Client: The target is a TonB-dependent receptor from Alphaproteobacteria, possibly just one domain: MRASSTDPLSQFTVDVVFFSGTEQFATETYQVSATTWYMAEQQALHMSVGSAYDNSRIPDLSRTANVRAA

The starting binder is a nanobody: EVQLLESGGGEVQPGGSLRLSCAASGFTVSSYDMSWYRQAPGKQREWVSYILTDGITDYAESVKGRFTISRDNAKNTLYLQMSSLRAEDTAVYYCAKDDISPNPNSLRFSRPVWGQGTLVTVKP

In silico complex, binder last:
């Protein structure tokens, strides 16, 4: 079921933490508008693809997102 | 083998519309989260929109209300309908298959699989 286009937007601060394998090496913070914290995390994860830390030379690159408390 | 082939790009006037297509092979489009990204000359790749497996969609703030993501499961194809185009929308547009863990307690996002891109030019 898709989210309603009339749901109110909230502002979220989302920390994206970058890993090489199990080793954290960077954090970037994003300000996003979304209807839920889950959608805010999804937005931030997708935006982080454009980060300088999304570097093809980094082995086993991944990232996770955490919404800060409002 | 996973392959994504974007098409539908071209030149358009401000205020115009285009529909981008992404033909997928090697996987079923409806089984994965799918995304559109764009990259303007000299800029980093920018997220545009996603559609999740359950049909939830979202959009970057700069395109909300003007762009619509959709998929046609029978054709195994992802679409981006673009309207009210502006000069700042000029970019190469990329279709992407997202690589996100399905575990709800441990979302981990790796690099997406990319298509070759299709150029959209909005004349000033």
């Amino acid at each position: 079921m898709r989210a309603s286009s009339t749901d109110p937007l909230s502002q979220f601060t989302v920390d994206v933490v970058f890993f090489s394998g199990t080793e954290q090496f960077a954090t970037e913070t994003y300000q996003v508008s979304a209807t839920t914290w889950y959608m805010a995390e999804q937005q931030a994860l997708h935006m982080s693809v454009g980060s300088a830390y999304d570097n093809s030379r980094i082995p086993d690159l991944s990232r996770t997102a955490n919404v800060r408390a409002a | 083998e996973v392959q994504l082939l974007e098409s539908g790009g071209g030149e358009v006037q401000p205020g115009g519309s285009l529909r981008l297509s992404c033909a997928a092979s090697g996987f079923t489009v409806s089984s994965y989260d799918m995304s559109w990204y764009r990259q303007a000359p000299g800029k980093q790749r920018e997220w545009v929109s996603y559609i999740l497996t359950d049909g939830i969609t979202d959009y970057a703030e700069s395109v909300k209300g003007r762009f619509t993501i959709s998929r046609d499961n029978a054709k195994n194809t992802l679409y981006l309908q673009m309207s009210s185009l502006r000069a700042e929308d000029t970019a190469v547009y990329y279709c992407a298959k997202d690589d996100i863990s399905p575990n709800p307690n441990s979302l981990r996002f790796s690099r997406p699989v990319w298509g070759q891109g299709t150029l959209v030019t909005v004349k000033p």

How does it sit?

Consultant: Its framework and CDR2 lie against a target helix, around Gln42, His46 and Val49, while CDR3 pairs with a target strand at Arg63. All structures and outcomes here are computed, not measured. Numbering runs sequentially along each chain, without an antibody scheme.

Client: Call the best design so far the parent. With serine in place of Leu52 in its CDR2, does it bind more or less avidly?

Consultant: Leu52 only grazes the target's Tyr38 and Gln42. The variant is predicted to bind far less avidly, with no reliable placement. Such light contacts hardly explain that; perhaps leucine supports the loop.

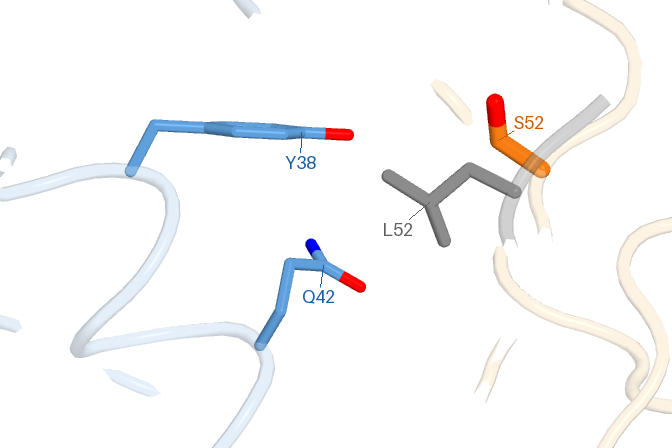
Serine (orange) in place of Leu52 (gray), with target Tyr38 and Gln42 (blue). Throughout, dashed lines are the polar contacts of just the one model drawn; a bond that most other predictions lack is treated as absent in the text.

Client: Does aspartate in place of Ser110, in CDR3, tend to improve or spoil binding?

Consultant: Ser110 brushes the target strand from Leu61 to Arg63. The change badly spoils predicted binding, leaving no convincing complex. A larger side chain may fit poorly beside the strand.

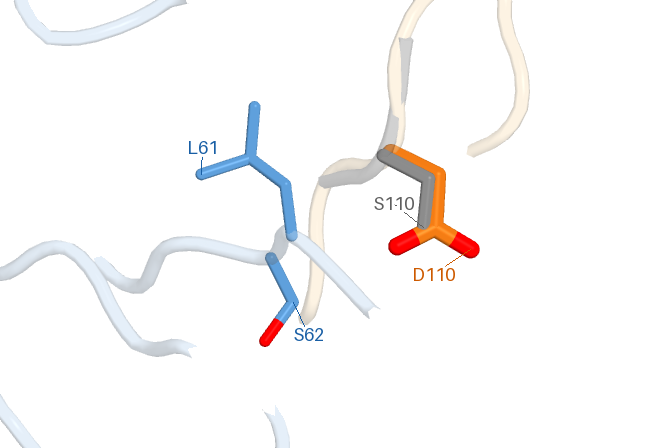
Aspartate in place of Ser110, with target Leu61 and Ser62.

Client: How does serine in place of Ile100 fare against the parent?

Consultant: This CDR3 isoleucine lightly touches target Gln42 and His46. The variant is predicted to fare worse. Serine makes no lasting contact, and binder Ser35 and Asp98 lose a hydrogen bond and packing, respectively, with target His46. Isoleucine may brace that area.

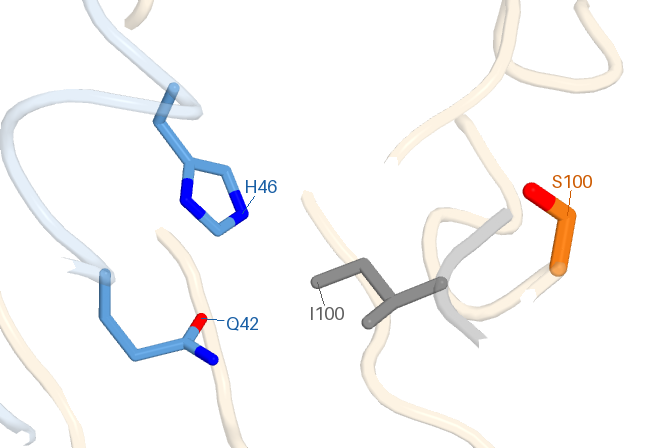
Serine in place of Ile100, with target Gln42 and His46.

Client: How does affinity compare with isoleucine in place of Arg111?

Consultant: From CDR3, Arg111 forms a salt bridge with target Asp54, hydrogen-bonds to Asn55's backbone and rests against Leu61. Predicted affinity falls far short of the parent's, and no clear arrangement emerges. Lost polar contacts could matter, or branched isoleucine may distort the loop.

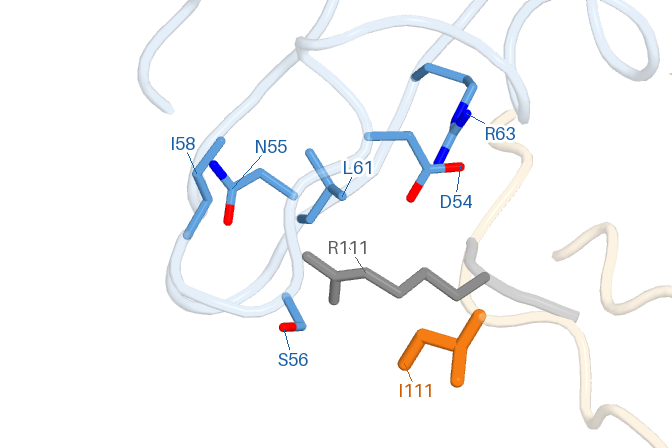
Isoleucine in place of Arg111, with target Asp54, Asn55 and Leu61.

Client: With arginine in place of Tyr59, is binding more or less avid?

Consultant: This CDR2 tyrosine has no persistent target contact. Predicted binding looks unchanged, so the parent stays. Arginine makes no lasting contact either. Binder Leu52 gains packing against target Tyr38, while binder Asp98 loses it against target His46, perhaps an even trade.

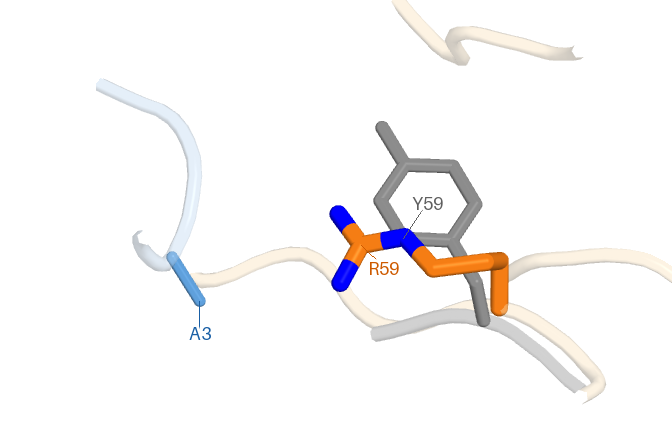
Arginine in place of Tyr59, with target Ala3.

Client: Does proline in place of Arg111 improve or spoil binding?

Consultant: That arginine engages target Asp54, Asn55 and Leu61. Proline improves predicted binding and is carried forward. It keeps only the Leu61 contact, and binder Gln44 gains a hydrogen bond to target Gly50's backbone, though some contacts elsewhere disappear. The salt bridge thus looks dispensable; proline may stiffen CDR3 in a suitable shape.

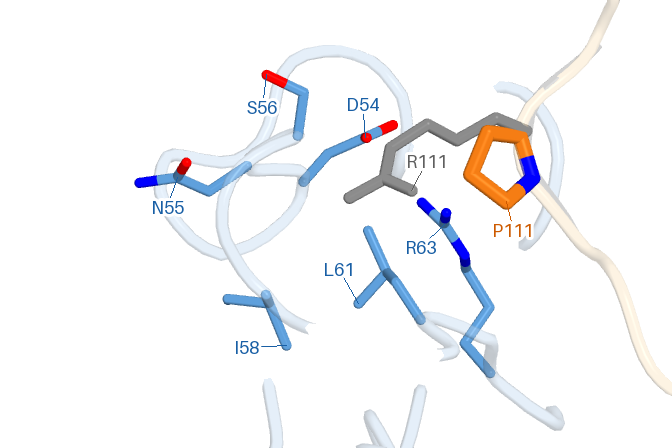
Proline in place of Arg111, with target Asp54, Asn55 and Leu61.

Client: How does histidine in place of Phe109 fare against this new parent?

Consultant: Phe109, in CDR3, nestles among target Leu45, His46, Val49 and Arg63, and its backbone hydrogen-bonds to Arg63's. The variant fares far worse in the prediction and finds no dependable position. Histidine is probably too polar for this largely greasy patch.

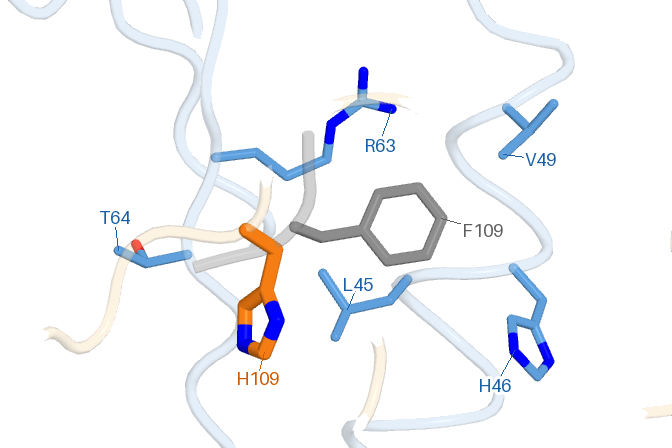
Histidine in place of Phe109, with target Leu45, His46, Val49 and Arg63.

Client: How does threonine in place of Phe109 compare in affinity?

Consultant: The ring spans that same patch between helix and strand. Expected affinity falls far below the parent's, without a trustworthy complex. Threonine is likely too short and polar to cover target Leu45 and Val49.

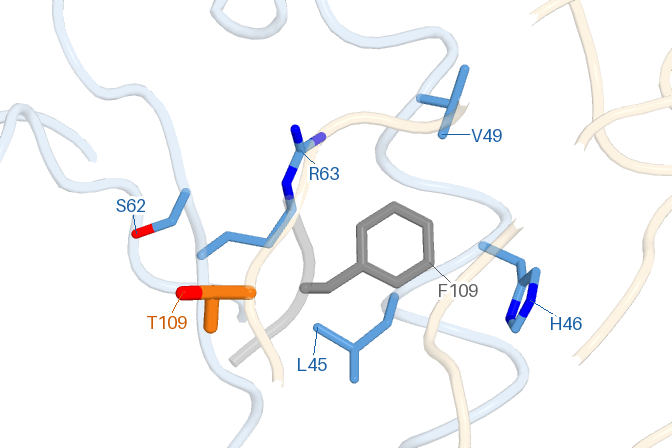
Threonine in place of Phe109, overlaid on the parent's pose, with target Leu45 and Val49.

Client: With alanine in place of Tyr50, is binding tighter or weaker?

Consultant: Tyr50, in CDR2, lies against target Met39, Gln42 and His46. Modelled binding is much weaker, and the placement becomes uncertain. Removing the ring probably leaves a gap over the helix.

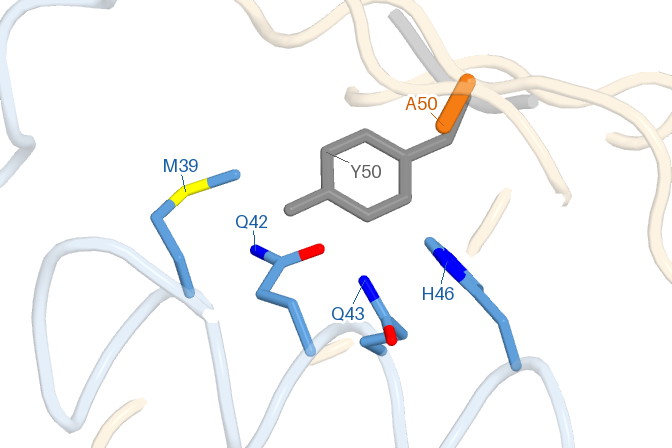
Alanine in place of Tyr50, with target Met39, Gln42 and His46.

Client: Does tyrosine in place of Asn103 help or harm binding?

Consultant: Asn103 sits in CDR3 without consistently touching the target. The change greatly harms predicted binding. Tyrosine gains no stable contact, and binder Gln44 loses its packing and hydrogen bond with target Gly50. Local contacts don't explain this; an altered loop might shift the binder.

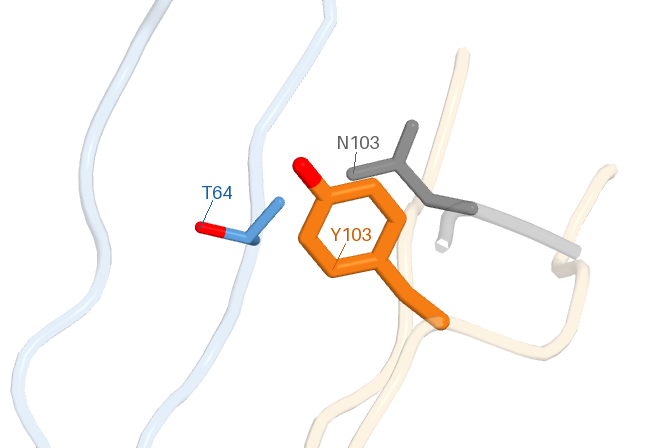
Tyrosine in place of Asn103, with target Thr64.

Client: How does tyrosine in place of Phe109 fare?

Consultant: The parent's ring meets target Leu45, His46, Val49 and Arg63. The variant is expected to fare far worse, with no credible docking. Tyrosine adds only a hydroxyl, suggesting little tolerance for polarity or extra length there.

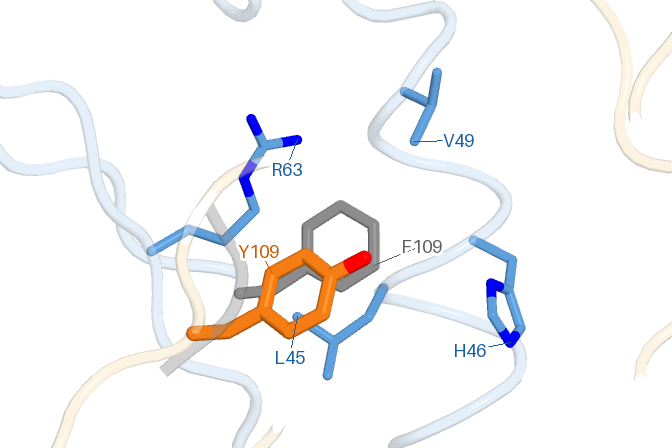
Tyrosine in place of Phe109, with target Leu45, His46, Val49 and Arg63.

Client: Where does isoleucine in place of Asp58 leave affinity?

Consultant: Asp58, in CDR2, touches target Met39 and Gln43, hydrogen-bonding to the latter. Computed affinity falls far short of the parent's, and the complex is poorly defined. Isoleucine's side chain cannot make that hydrogen bond, a plausible cause.

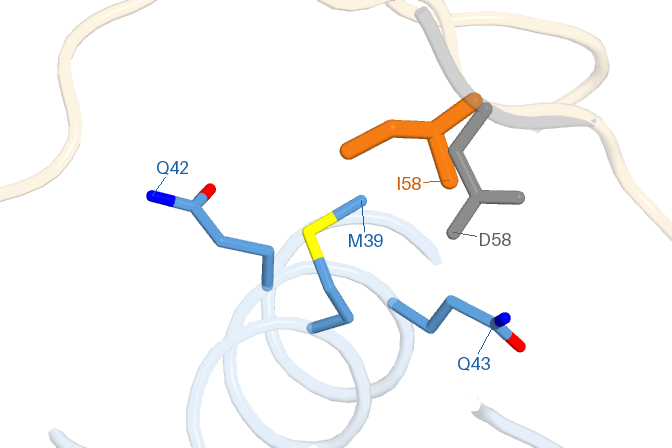
Isoleucine in place of Asp58, overlaid on the parent's pose, with target Met39 and Gln43.

Client: With serine in place of Tyr50, does the nanobody bind more or less avidly?

Consultant: Tyr50 covers target Met39, Gln42 and His46. Binding is predicted to be far less avid, with no settled position. A small hydroxyl-bearing residue apparently cannot replace the ring's broad surface.

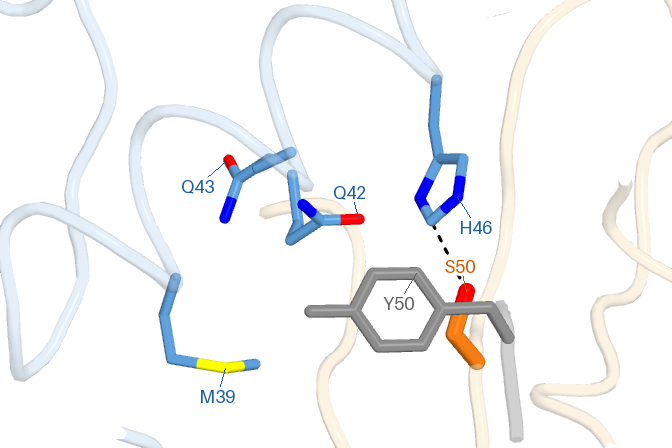
Serine in place of Tyr50, with target Met39, Gln42 and His46.

Client: Does leucine in place of Ser110 improve or spoil binding?

Consultant: Ser110 skims target Leu61, Ser62 and Arg63. The change severely spoils modelled binding, although leucine does lean on target Ser62. Taken with aspartate, this suggests the position needs to stay small.

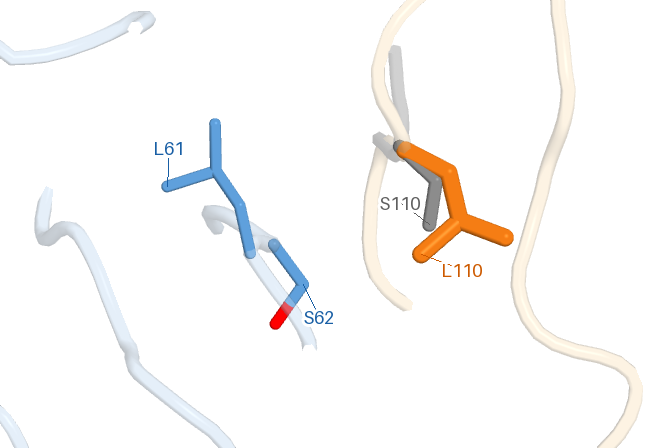
Leucine in place of Ser110, with target Leu61 and Ser62.

Client: How does leucine in place of Thr57 fare?

Consultant: This CDR2 threonine makes glancing contact with target Met39. The variant is predicted to fare far worse and cannot be placed reliably. The contacts offer little explanation; threonine may support the binder's local fold.

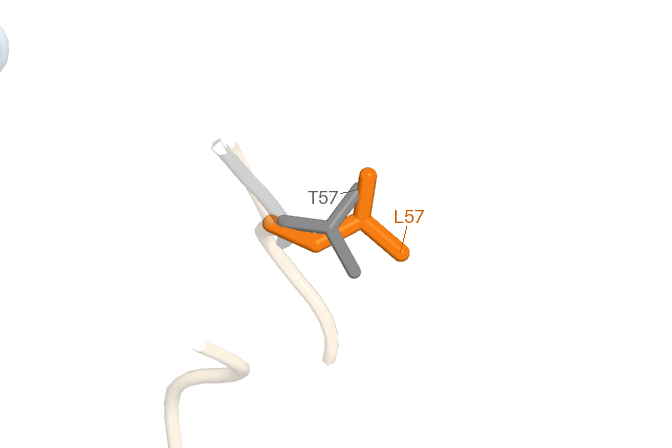
Leucine in place of Thr57, overlaid on the parent's pose, with no target residue close enough to draw.

Client: How does methionine in place of Phe109 compare with the parent?

Consultant: Phe109 contacts target Leu45, His46, Val49 and Arg63. The variant outperforms the parent in predicted affinity and replaces it. Methionine gives up His46 but keeps the others, including the backbone bond, while binder Ile100 now reaches target Leu45. A flexible, nonpolar chain probably fits this patch more comfortably.

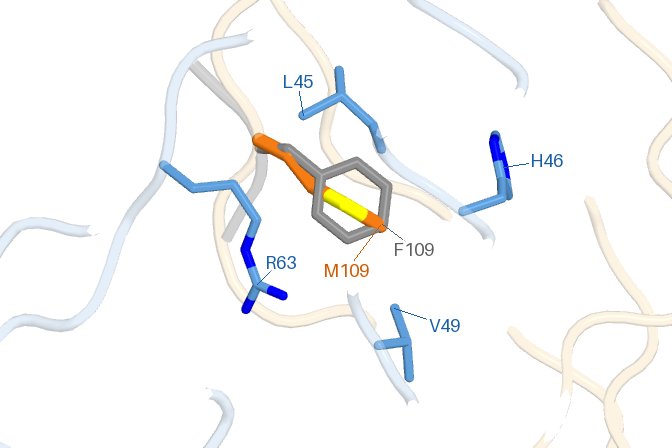
Methionine in place of Phe109, with target Leu45, His46, Val49 and Arg63.

Client: With phenylalanine in place of Tyr50, is binding more or less avid?

Consultant: Tyr50 still rests on target Met39, Gln42 and His46. Predicted binding is more avid, and the change is kept. Phenylalanine preserves those contacts, while binder Asp58 and Asp98 gain packing against target Gln43 and His46, respectively. The ring seems to be what matters, and dropping the hydroxyl may let it settle closer.

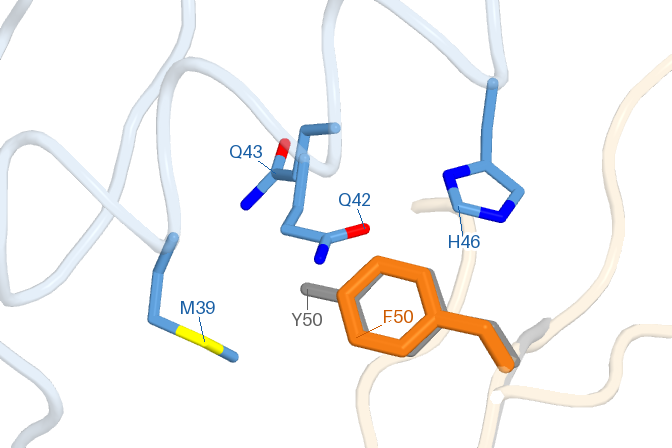
Phenylalanine in place of Tyr50, with target Met39, Gln42 and His46.

Client: Which design is best overall?

Consultant: The one carrying Phe50, Met109 and Pro111. It is predicted to bind far better than the start, with a confidently modelled interface. Its sequence is: EVQLLESGGGEVQPGGSLRLSCAASGFTVSSYDMSWYRQAPGKQREWVSFILTDGITDYAESVKGRFTISRDNAKNTLYLQMSSLRAEDTAVYYCAKDDISPNPNSLRMSPPVWGQGTLVTVKP

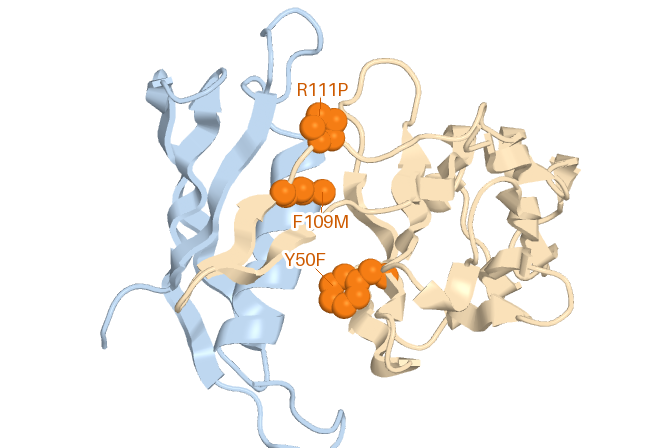
The final complex, with the target pale blue, the binder pale orange and the changed side chains as orange spheres.

Client: What does this target want from a binder?

Consultant: The predictions favor nonpolar cover for its helix and backbone pairing with its strand. On the binder, that means phenylalanine at 50, a flexible hydrophobic residue at 109, a hydrogen-bond partner for target Gln43 at 58, a small residue at 110 and proline at 111.

Binder Tyr37, Trp47, Asp98, Leu107 and Trp114 also meet the helix, and binder Asp54 forms a salt bridge with target Arg2, though no variant tests them.

The predictions disfavor polar side chains at binder position 109, small ones at 50 and isoleucine at 111. They also favor keeping the binder's Leu52, Thr57, Ile100 and Asn103: a residue with little target contact is not necessarily free to change.